Student: What surface of the target does this nanobody cover?

Tutor: The target is the molybdopterin synthase sulfur carrier subunit from Gammaproteobacteria. The binder lies across a largely nonpolar strand surface, neighbouring loops and the C-terminal tail. All structures and binding effects here are computed, not measured.

Student: The target sequence is: MIKVLFFAQVRELVGCDELSLPCDYASADALRAALSERGDKWALALESGKLLVAVNQTLVPLDTPLHDGDEVAFFPPVTGG

The starting binder is: EVKLVESGGGLVQPGGSLRLSCAASGRTLDIDFDGWYRQTPGKQRDLVAGIFSSGFSAYGDSVKGRFTISRDNTKNTVYLQMNSLKPEDTAVYYCAADDDDSSEKDSKDYWGQGTQVTVSS

Numbering runs sequentially along each chain, not by an antibody scheme. In the first trial, is binder serine 102 to tyrosine predicted to be an improvement?

Tutor: Yes, an improvement, and it is kept. In CDR3, Ser102 has no lasting contact, whereas Tyr102 rests against target Ala8, Gln9 and Glu12, with a backbone hydrogen bond to Gln9. Binder Asp100 also no longer sits near target Glu12. Added packing and less repulsion probably both help.

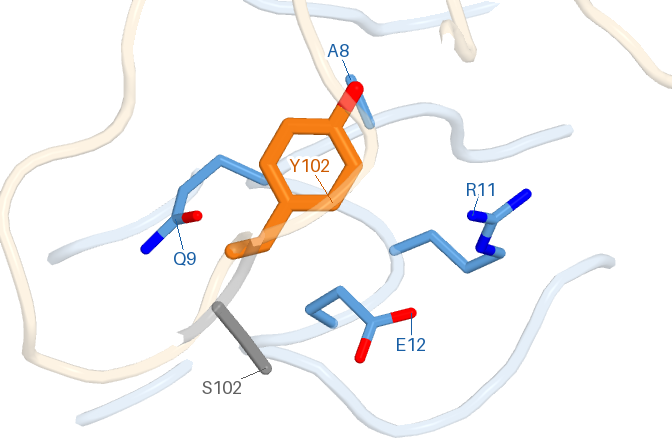
Serine 102 to tyrosine, with the old binder overlaid on the new pose, the old side chain gray, the new orange, and target Ala8, Gln9, Arg11 and Glu12 blue. Only one of the repeated predictions is pictured each time, with dashes for its possible hydrogen bonds; a bond that most other predictions lack is treated as absent in the text.

Student: Do phenylalanine 33 to leucine, phenylalanine 52 to isoleucine and tyrosine 59 to asparagine disrupt association?

Tutor: Yes, predicted association suffers severely, and no reliable pose emerges. Beforehand, binder Phe33 touches target Val78, binder Phe52 meets target Phe7 and Phe75, and binder Tyr59 pairs backbones with target Gln57 and Leu59. Losing these rings may remove too much packing, but the blame cannot be divided.

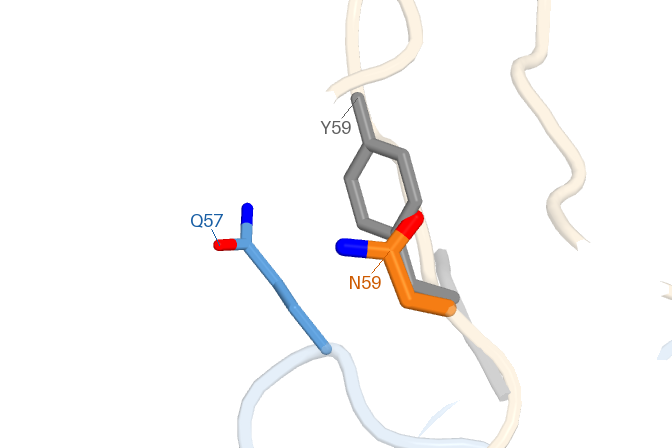
Tyrosine 59 to asparagine, beside target Gln57.

Student: How do aspartate 32 to glutamate, serine 57 to threonine and serine 107 to aspartate alter recognition?

Tutor: Predicted recognition is about unchanged, so they are not adopted. Binder Glu32 keeps the salt bridge to target Arg11 and adds packing and a hydrogen bond at target Ala8. Binder Thr57 bonds to target Gln57 just as serine does, and position 107 stays unengaged.

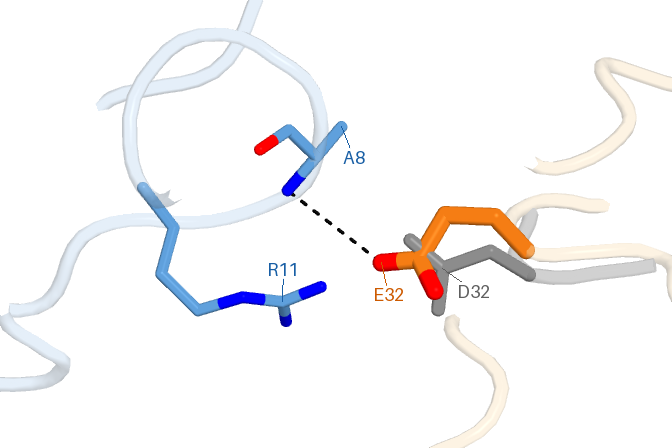
Aspartate 32 to glutamate, with target Ala8 and Arg11.

Student: Is phenylalanine 56 to arginine predicted to improve on the best design so far?

Tutor: No, it is a large step backward, with no dependable pose. In CDR2, Phe56 covers target Leu5, Phe7, Gln57 and Ala73, a mostly nonpolar patch that probably suits a ring better than a charge.

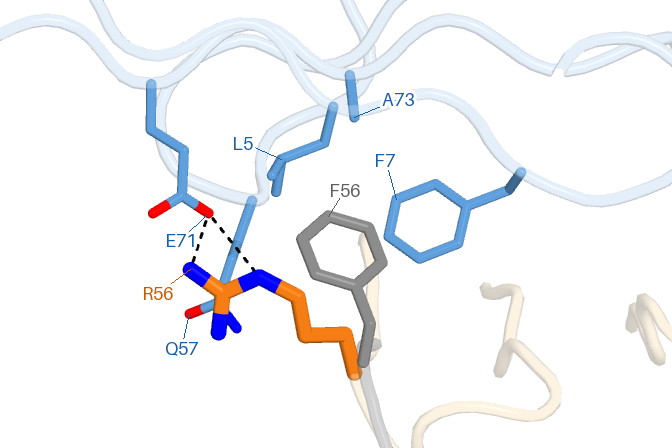
Phenylalanine 56 to arginine, near target Leu5, Phe7, Gln57 and Ala73.

Student: Do aspartate 32 to tryptophan, phenylalanine 52 to isoleucine and aspartate 109 to serine disrupt association?

Tutor: Yes, modelled association is badly disrupted. Binder Trp32 trades the salt bridge for packing against target Ala8, Phe75 and Pro76. Binder Ile52 reaches target Phe7 but not Phe75, and binder position 109 shifts from target Val78 to Thr79. Any of these could contribute.

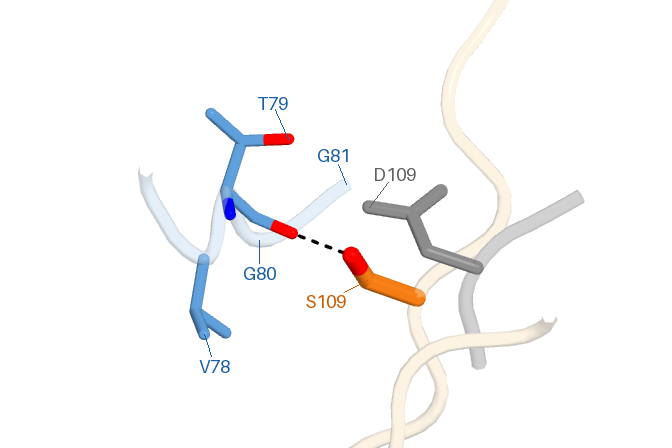
Aspartate 109 to serine, along target Val78 through Gly81.

Student: How does recognition respond to aspartate 32 to arginine, phenylalanine 52 to methionine, phenylalanine 56 to valine and aspartate 109 to glutamate?

Tutor: It is predicted to worsen greatly. Without a credible pose, the reasons are conjecture: binder Arg32 may repel target Arg11, both rings against target Phe7 disappear, and binder Asp109's contact with target Val78 may be disturbed.

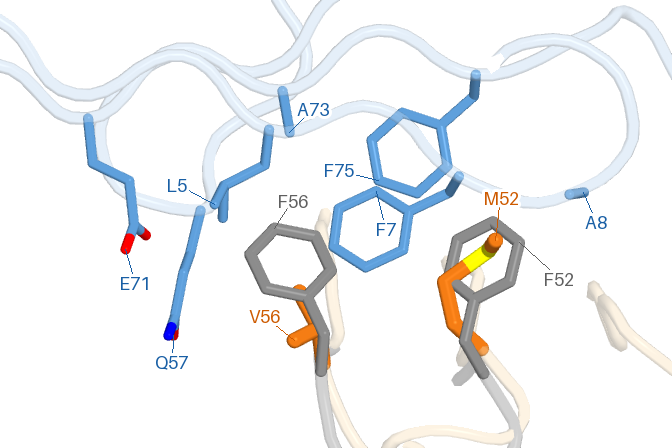
Phenylalanine 56 to valine and phenylalanine 52 to methionine, around target Leu5, Phe7 and Phe75.

Student: Are aspartate 32 to glutamate, serine 57 to threonine, aspartate 98 to serine and serine 107 to aspartate an improvement together?

Tutor: Yes, a predicted improvement, and all are carried forward. The contacts with target Arg11 and Gln57 persist. Since the other three substitutions are neutral as a set, Ser98 appears to make the difference. It only grazes target Val78, where Asp98 packs, while binder Ala96 now meets that valine and binder Asp109 engages target Thr79. Removing a charge beside a nonpolar side chain plausibly helps.

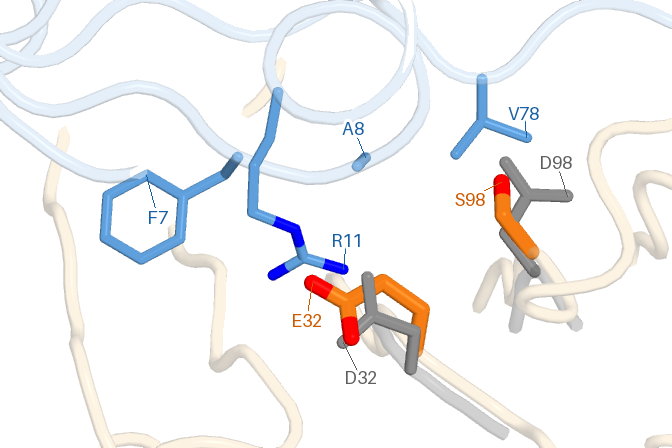
Aspartate 32 to glutamate and aspartate 98 to serine, with target Ala8, Arg11 and Val78.

Student: Does aspartate 100 to tyrosine disrupt association?

Tutor: Yes, computed association weakens. Binder Asp100 has no stable partner, while Tyr100 lies against target Ala8 and Gln9. The contacts do not explain the loss.

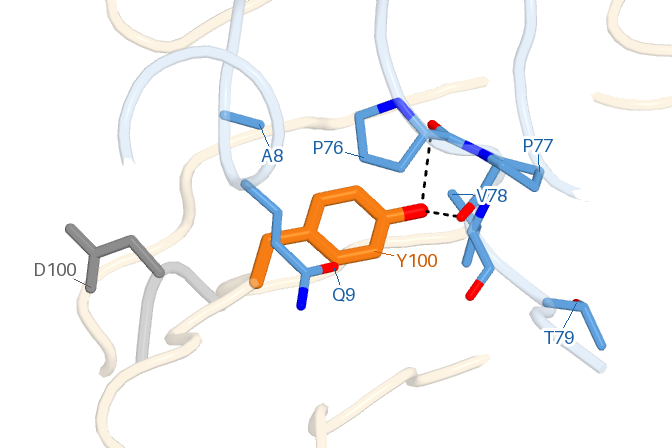
Aspartate 100 to tyrosine near target Ala8 and Gln9, with the old binder overlaid on the new pose.

Student: How does phenylalanine 56 to arginine alter recognition in the present background?

Tutor: Predicted recognition again worsens sharply. Binder Arg56 touches target Leu5 and Phe7 and forms a salt bridge with Glu71, but leaves Gln57 and Ala73. Binder Thr57 also loses a hydrogen bond to target Gln57. The charge pair apparently cannot replace the ring's fit.

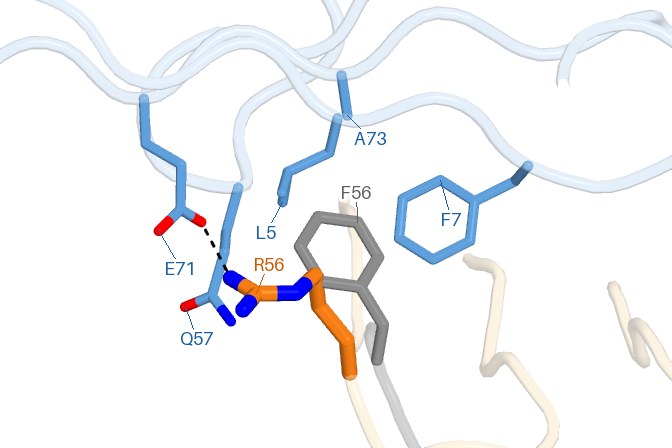
Phenylalanine 56 to arginine, with target Leu5, Phe7 and Glu71.

Student: Do glutamate 32 to aspartate, phenylalanine 56 to threonine and aspartate 109 to asparagine improve on the best design so far?

Tutor: No, the prediction is a step backward. Binder Asp32 still pairs with target Arg11, and binder Asn109 still hydrogen bonds to target Thr79. Binder Thr56 retains only target Phe7, making it the likeliest cause, though it is not isolated.

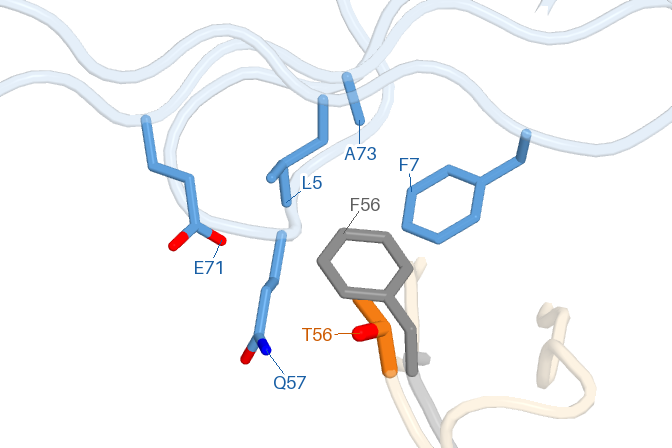
Phenylalanine 56 to threonine, near target Leu5, Phe7 and Ala73.

Student: Is association disrupted by glutamate 32 to aspartate, phenylalanine 33 to methionine and aspartate 107 to leucine?

Tutor: Yes, heavily, according to the prediction. Yet binder Asp32 keeps the salt bridge, binder Met33 still touches target Val78, and position 107 remains free. These contacts leave the drop unexplained.

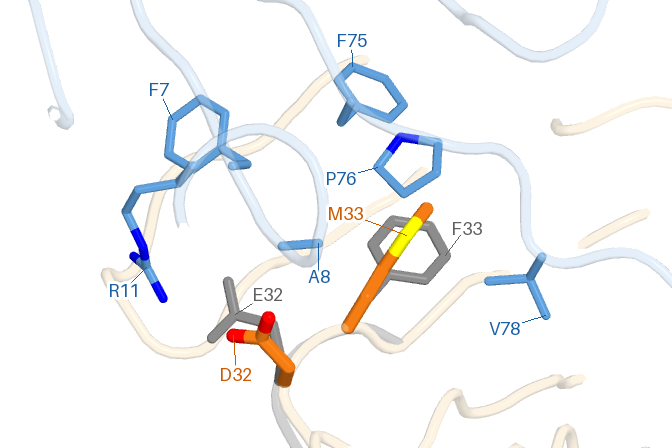
Glutamate 32 to aspartate and phenylalanine 33 to methionine, with target Ala8, Arg11 and Val78.

Student: How does phenylalanine 52 to tyrosine alter recognition?

Tutor: Modelled recognition becomes far worse. The ring still meets target Phe7 and Phe75, but binder Ala96 and Asp109 lose packing on target Val78 and Thr79 respectively. The added hydroxyl may be hard to accommodate in this nonpolar spot.

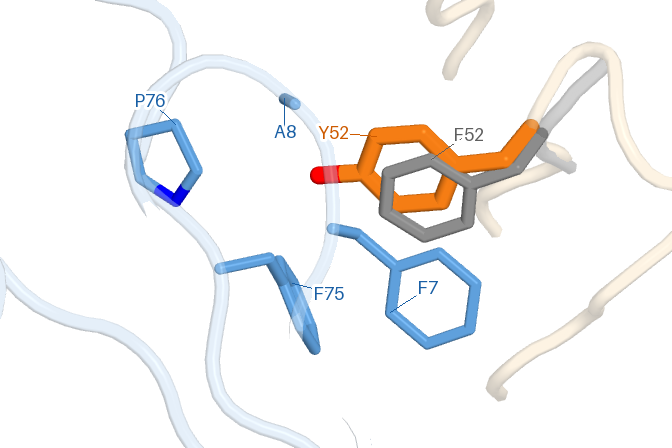
Phenylalanine 52 to tyrosine, beside target Phe7 and Phe75.

Student: Is phenylalanine 52 to methionine predicted to be an improvement?

Tutor: No, a step backward, though smaller than with tyrosine. Methionine reaches both target phenylalanines, but binder Tyr37 loses its hydrogen bond to the backbone of target Val78. A flexible chain probably fits less well than a flat ring.

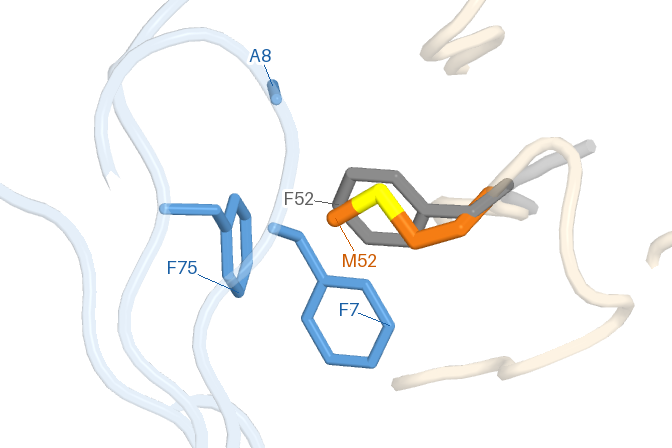
Phenylalanine 52 to methionine, beside target Phe7 and Phe75.

Student: Do alanine 96 to valine, serine 98 to methionine and tyrosine 102 to threonine disrupt association?

Tutor: No, predicted association is essentially unaffected, and the set is not kept. Binder Val96 stays on target Val78, and binder Met98 gains packing on target Pro76 and Val78. Binder Thr102 gives up the tyrosine's contacts with target Gln9 and Glu12, so gains and losses may cancel.

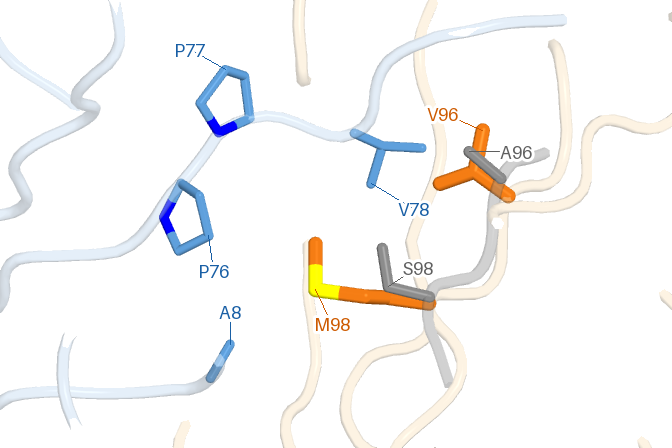
Serine 98 to methionine and alanine 96 to valine, near target Pro76 and Val78.

Student: How do alanine 58 to valine, aspartate 100 to tyrosine and aspartate 109 to glycine alter recognition?

Tutor: Predicted recognition improves, and all three are kept. Binder Ala58 touches only target Leu59, while Val58 also reaches target Ala54 and Phe75, plausibly filling nonpolar space. Binder Tyr100, unfavourable alone, here lies against target Arg11 and Glu12 and hydrogen bonds to the arginine. Binder Gly109 surrenders the hydrogen bonds to target Thr79. No single substitution can take the credit.

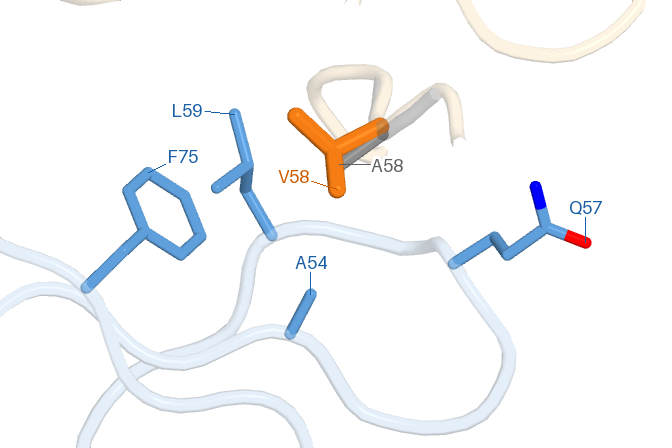
Alanine 58 to valine, with target Ala54, Leu59 and Phe75.

Student: Do phenylalanine 56 to isoleucine, alanine 96 to proline and tyrosine 102 to glycine improve on the best design so far?

Tutor: No, they are a major predicted setback. Binder Ile56 keeps only target Phe7 from the ring's patch. Binder Pro96 still touches target Val78 but may strain the backbone. Binder Tyr102 has no persistent contact by now, and Gly102 gains a backbone hydrogen bond to target Gln9, so the first two substitutions are likelier culprits.

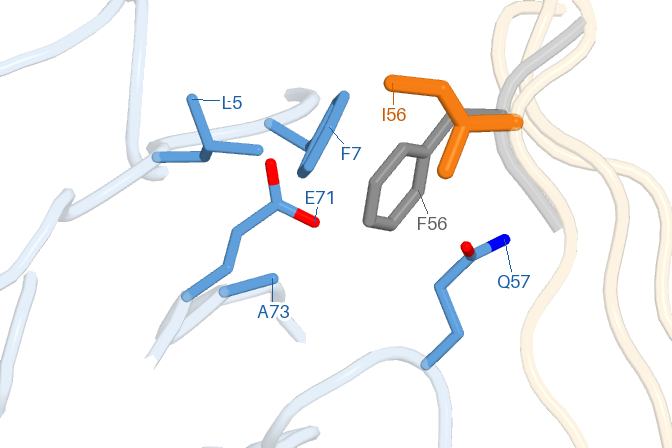
Phenylalanine 56 to isoleucine, near target Leu5, Phe7 and Ala73.

Student: Do serine 54 to valine, valine 58 to aspartate and alanine 97 to glutamate disrupt association?

Tutor: Yes, drastically in the prediction, leaving no trustworthy pose. Binder Ser54 and Ala97 only brush target Phe7 and Val78 respectively. Binder Asp58 would put a charge against target Ala54, Leu59 and Phe75, a plausible but unproven cause.

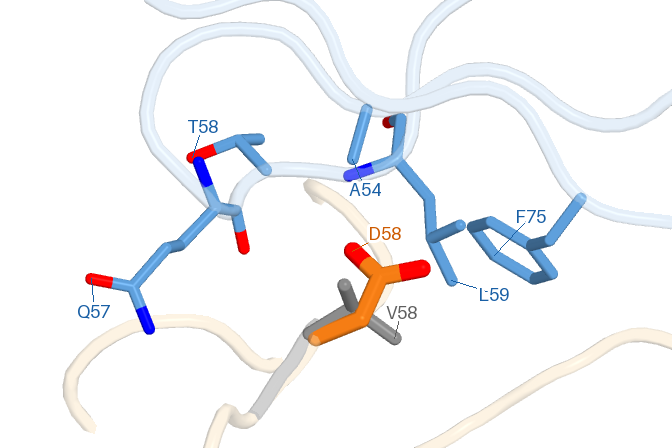
Valine 58 to aspartate, overlaid on the earlier design's pose, with target Ala54, Leu59 and Phe75.

Student: How is recognition altered by glutamate 32 to glutamine, tyrosine 59 to tryptophan, aspartate 101 to histidine and serine 103 to leucine?

Tutor: Computed recognition is much worse. Binder Gln32 loses the salt bridge to target Arg11, and binder Lys64 loses its hydrogen bond to target Asn56. Both losses may matter. Binder Trp59 preserves the backbone pairing, while His101 and Leu103 find no steady partner.

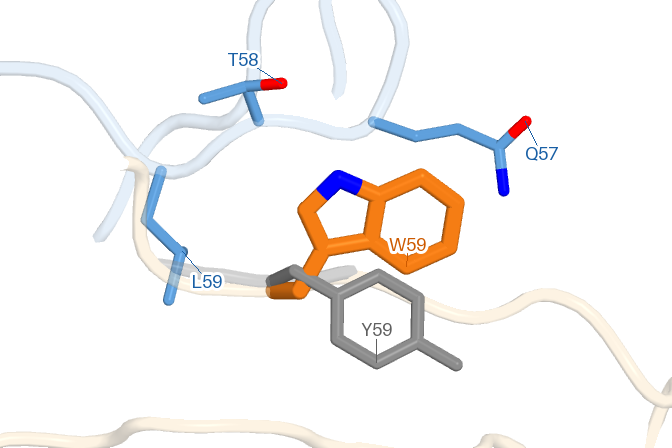
Tyrosine 59 to tryptophan, along target Gln57, Thr58 and Leu59.

Student: Are phenylalanine 56 to threonine, aspartate 99 to isoleucine, glutamate 104 to threonine and glycine 109 to aspartate predicted to be an improvement?

Tutor: No, a step backward. Binder Asp109 restores hydrogen bonds to target Thr79, and binder Ile99 and Thr104 are unengaged. However, binder Thr56 holds only target Phe7, and binder Tyr100 leaves target Arg11, losses that probably outweigh the gains.

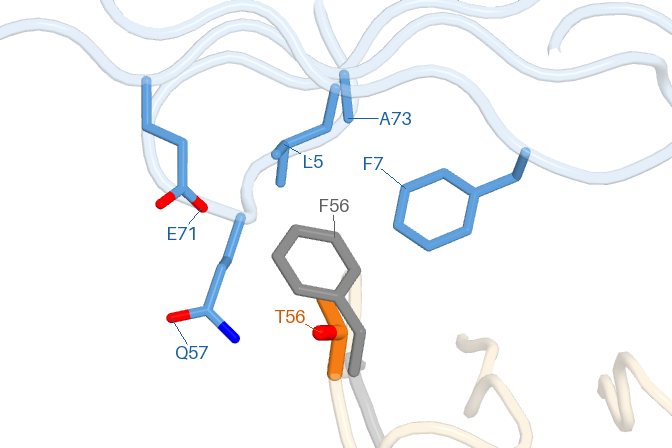
Phenylalanine 56 to threonine, with target Leu5, Phe7, Gln57, Glu71 and Ala73.

Student: Which design is best overall?

Tutor: The one from the trial introducing Val58, which is predicted to bind far better than the start, with a confidently modelled interface. It carries Glu32, Thr57, Val58, Ser98, Tyr100, Tyr102, Asp107 and Gly109.

Its sequence is: EVKLVESGGGLVQPGGSLRLSCAASGRTLDIEFDGWYRQTPGKQRDLVAGIFSSGFTVYGDSVKGRFTISRDNTKNTVYLQMNSLKPEDTAVYYCAASDYDYSEKDDKGYWGQGTQVTVSS

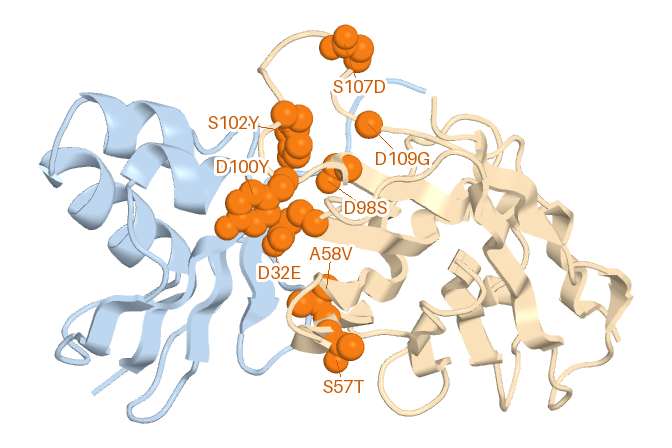
The whole final complex, with the target pale blue, the binder pale orange and side chains that differ from the start as orange spheres.

Student: What does this target want from a binder?

Tutor: The predictions favour a nonpolar CDR2 core: binder Phe52 against target Phe7 and Phe75, binder Phe56 across target Leu5, Phe7 and Ala73, and a compact hydrophobe such as valine at binder position 58. Alongside, binder positions 57 and 59 hydrogen bond to the target loop containing Gln57.

They also favour an acid at binder position 32 facing target Arg11, and uncharged surroundings for target Val78, supplied by binder Phe33, Tyr37, Ala96 and Trp111. Tyrosines at binder positions 100 and 102 depend on context.

They argue against replacing either CDR2 phenylalanine, even with tyrosine at 52, and against putting charge on the nonpolar patches. An extra contact elsewhere is no assurance of better predicted binding, especially when that core packing is lost.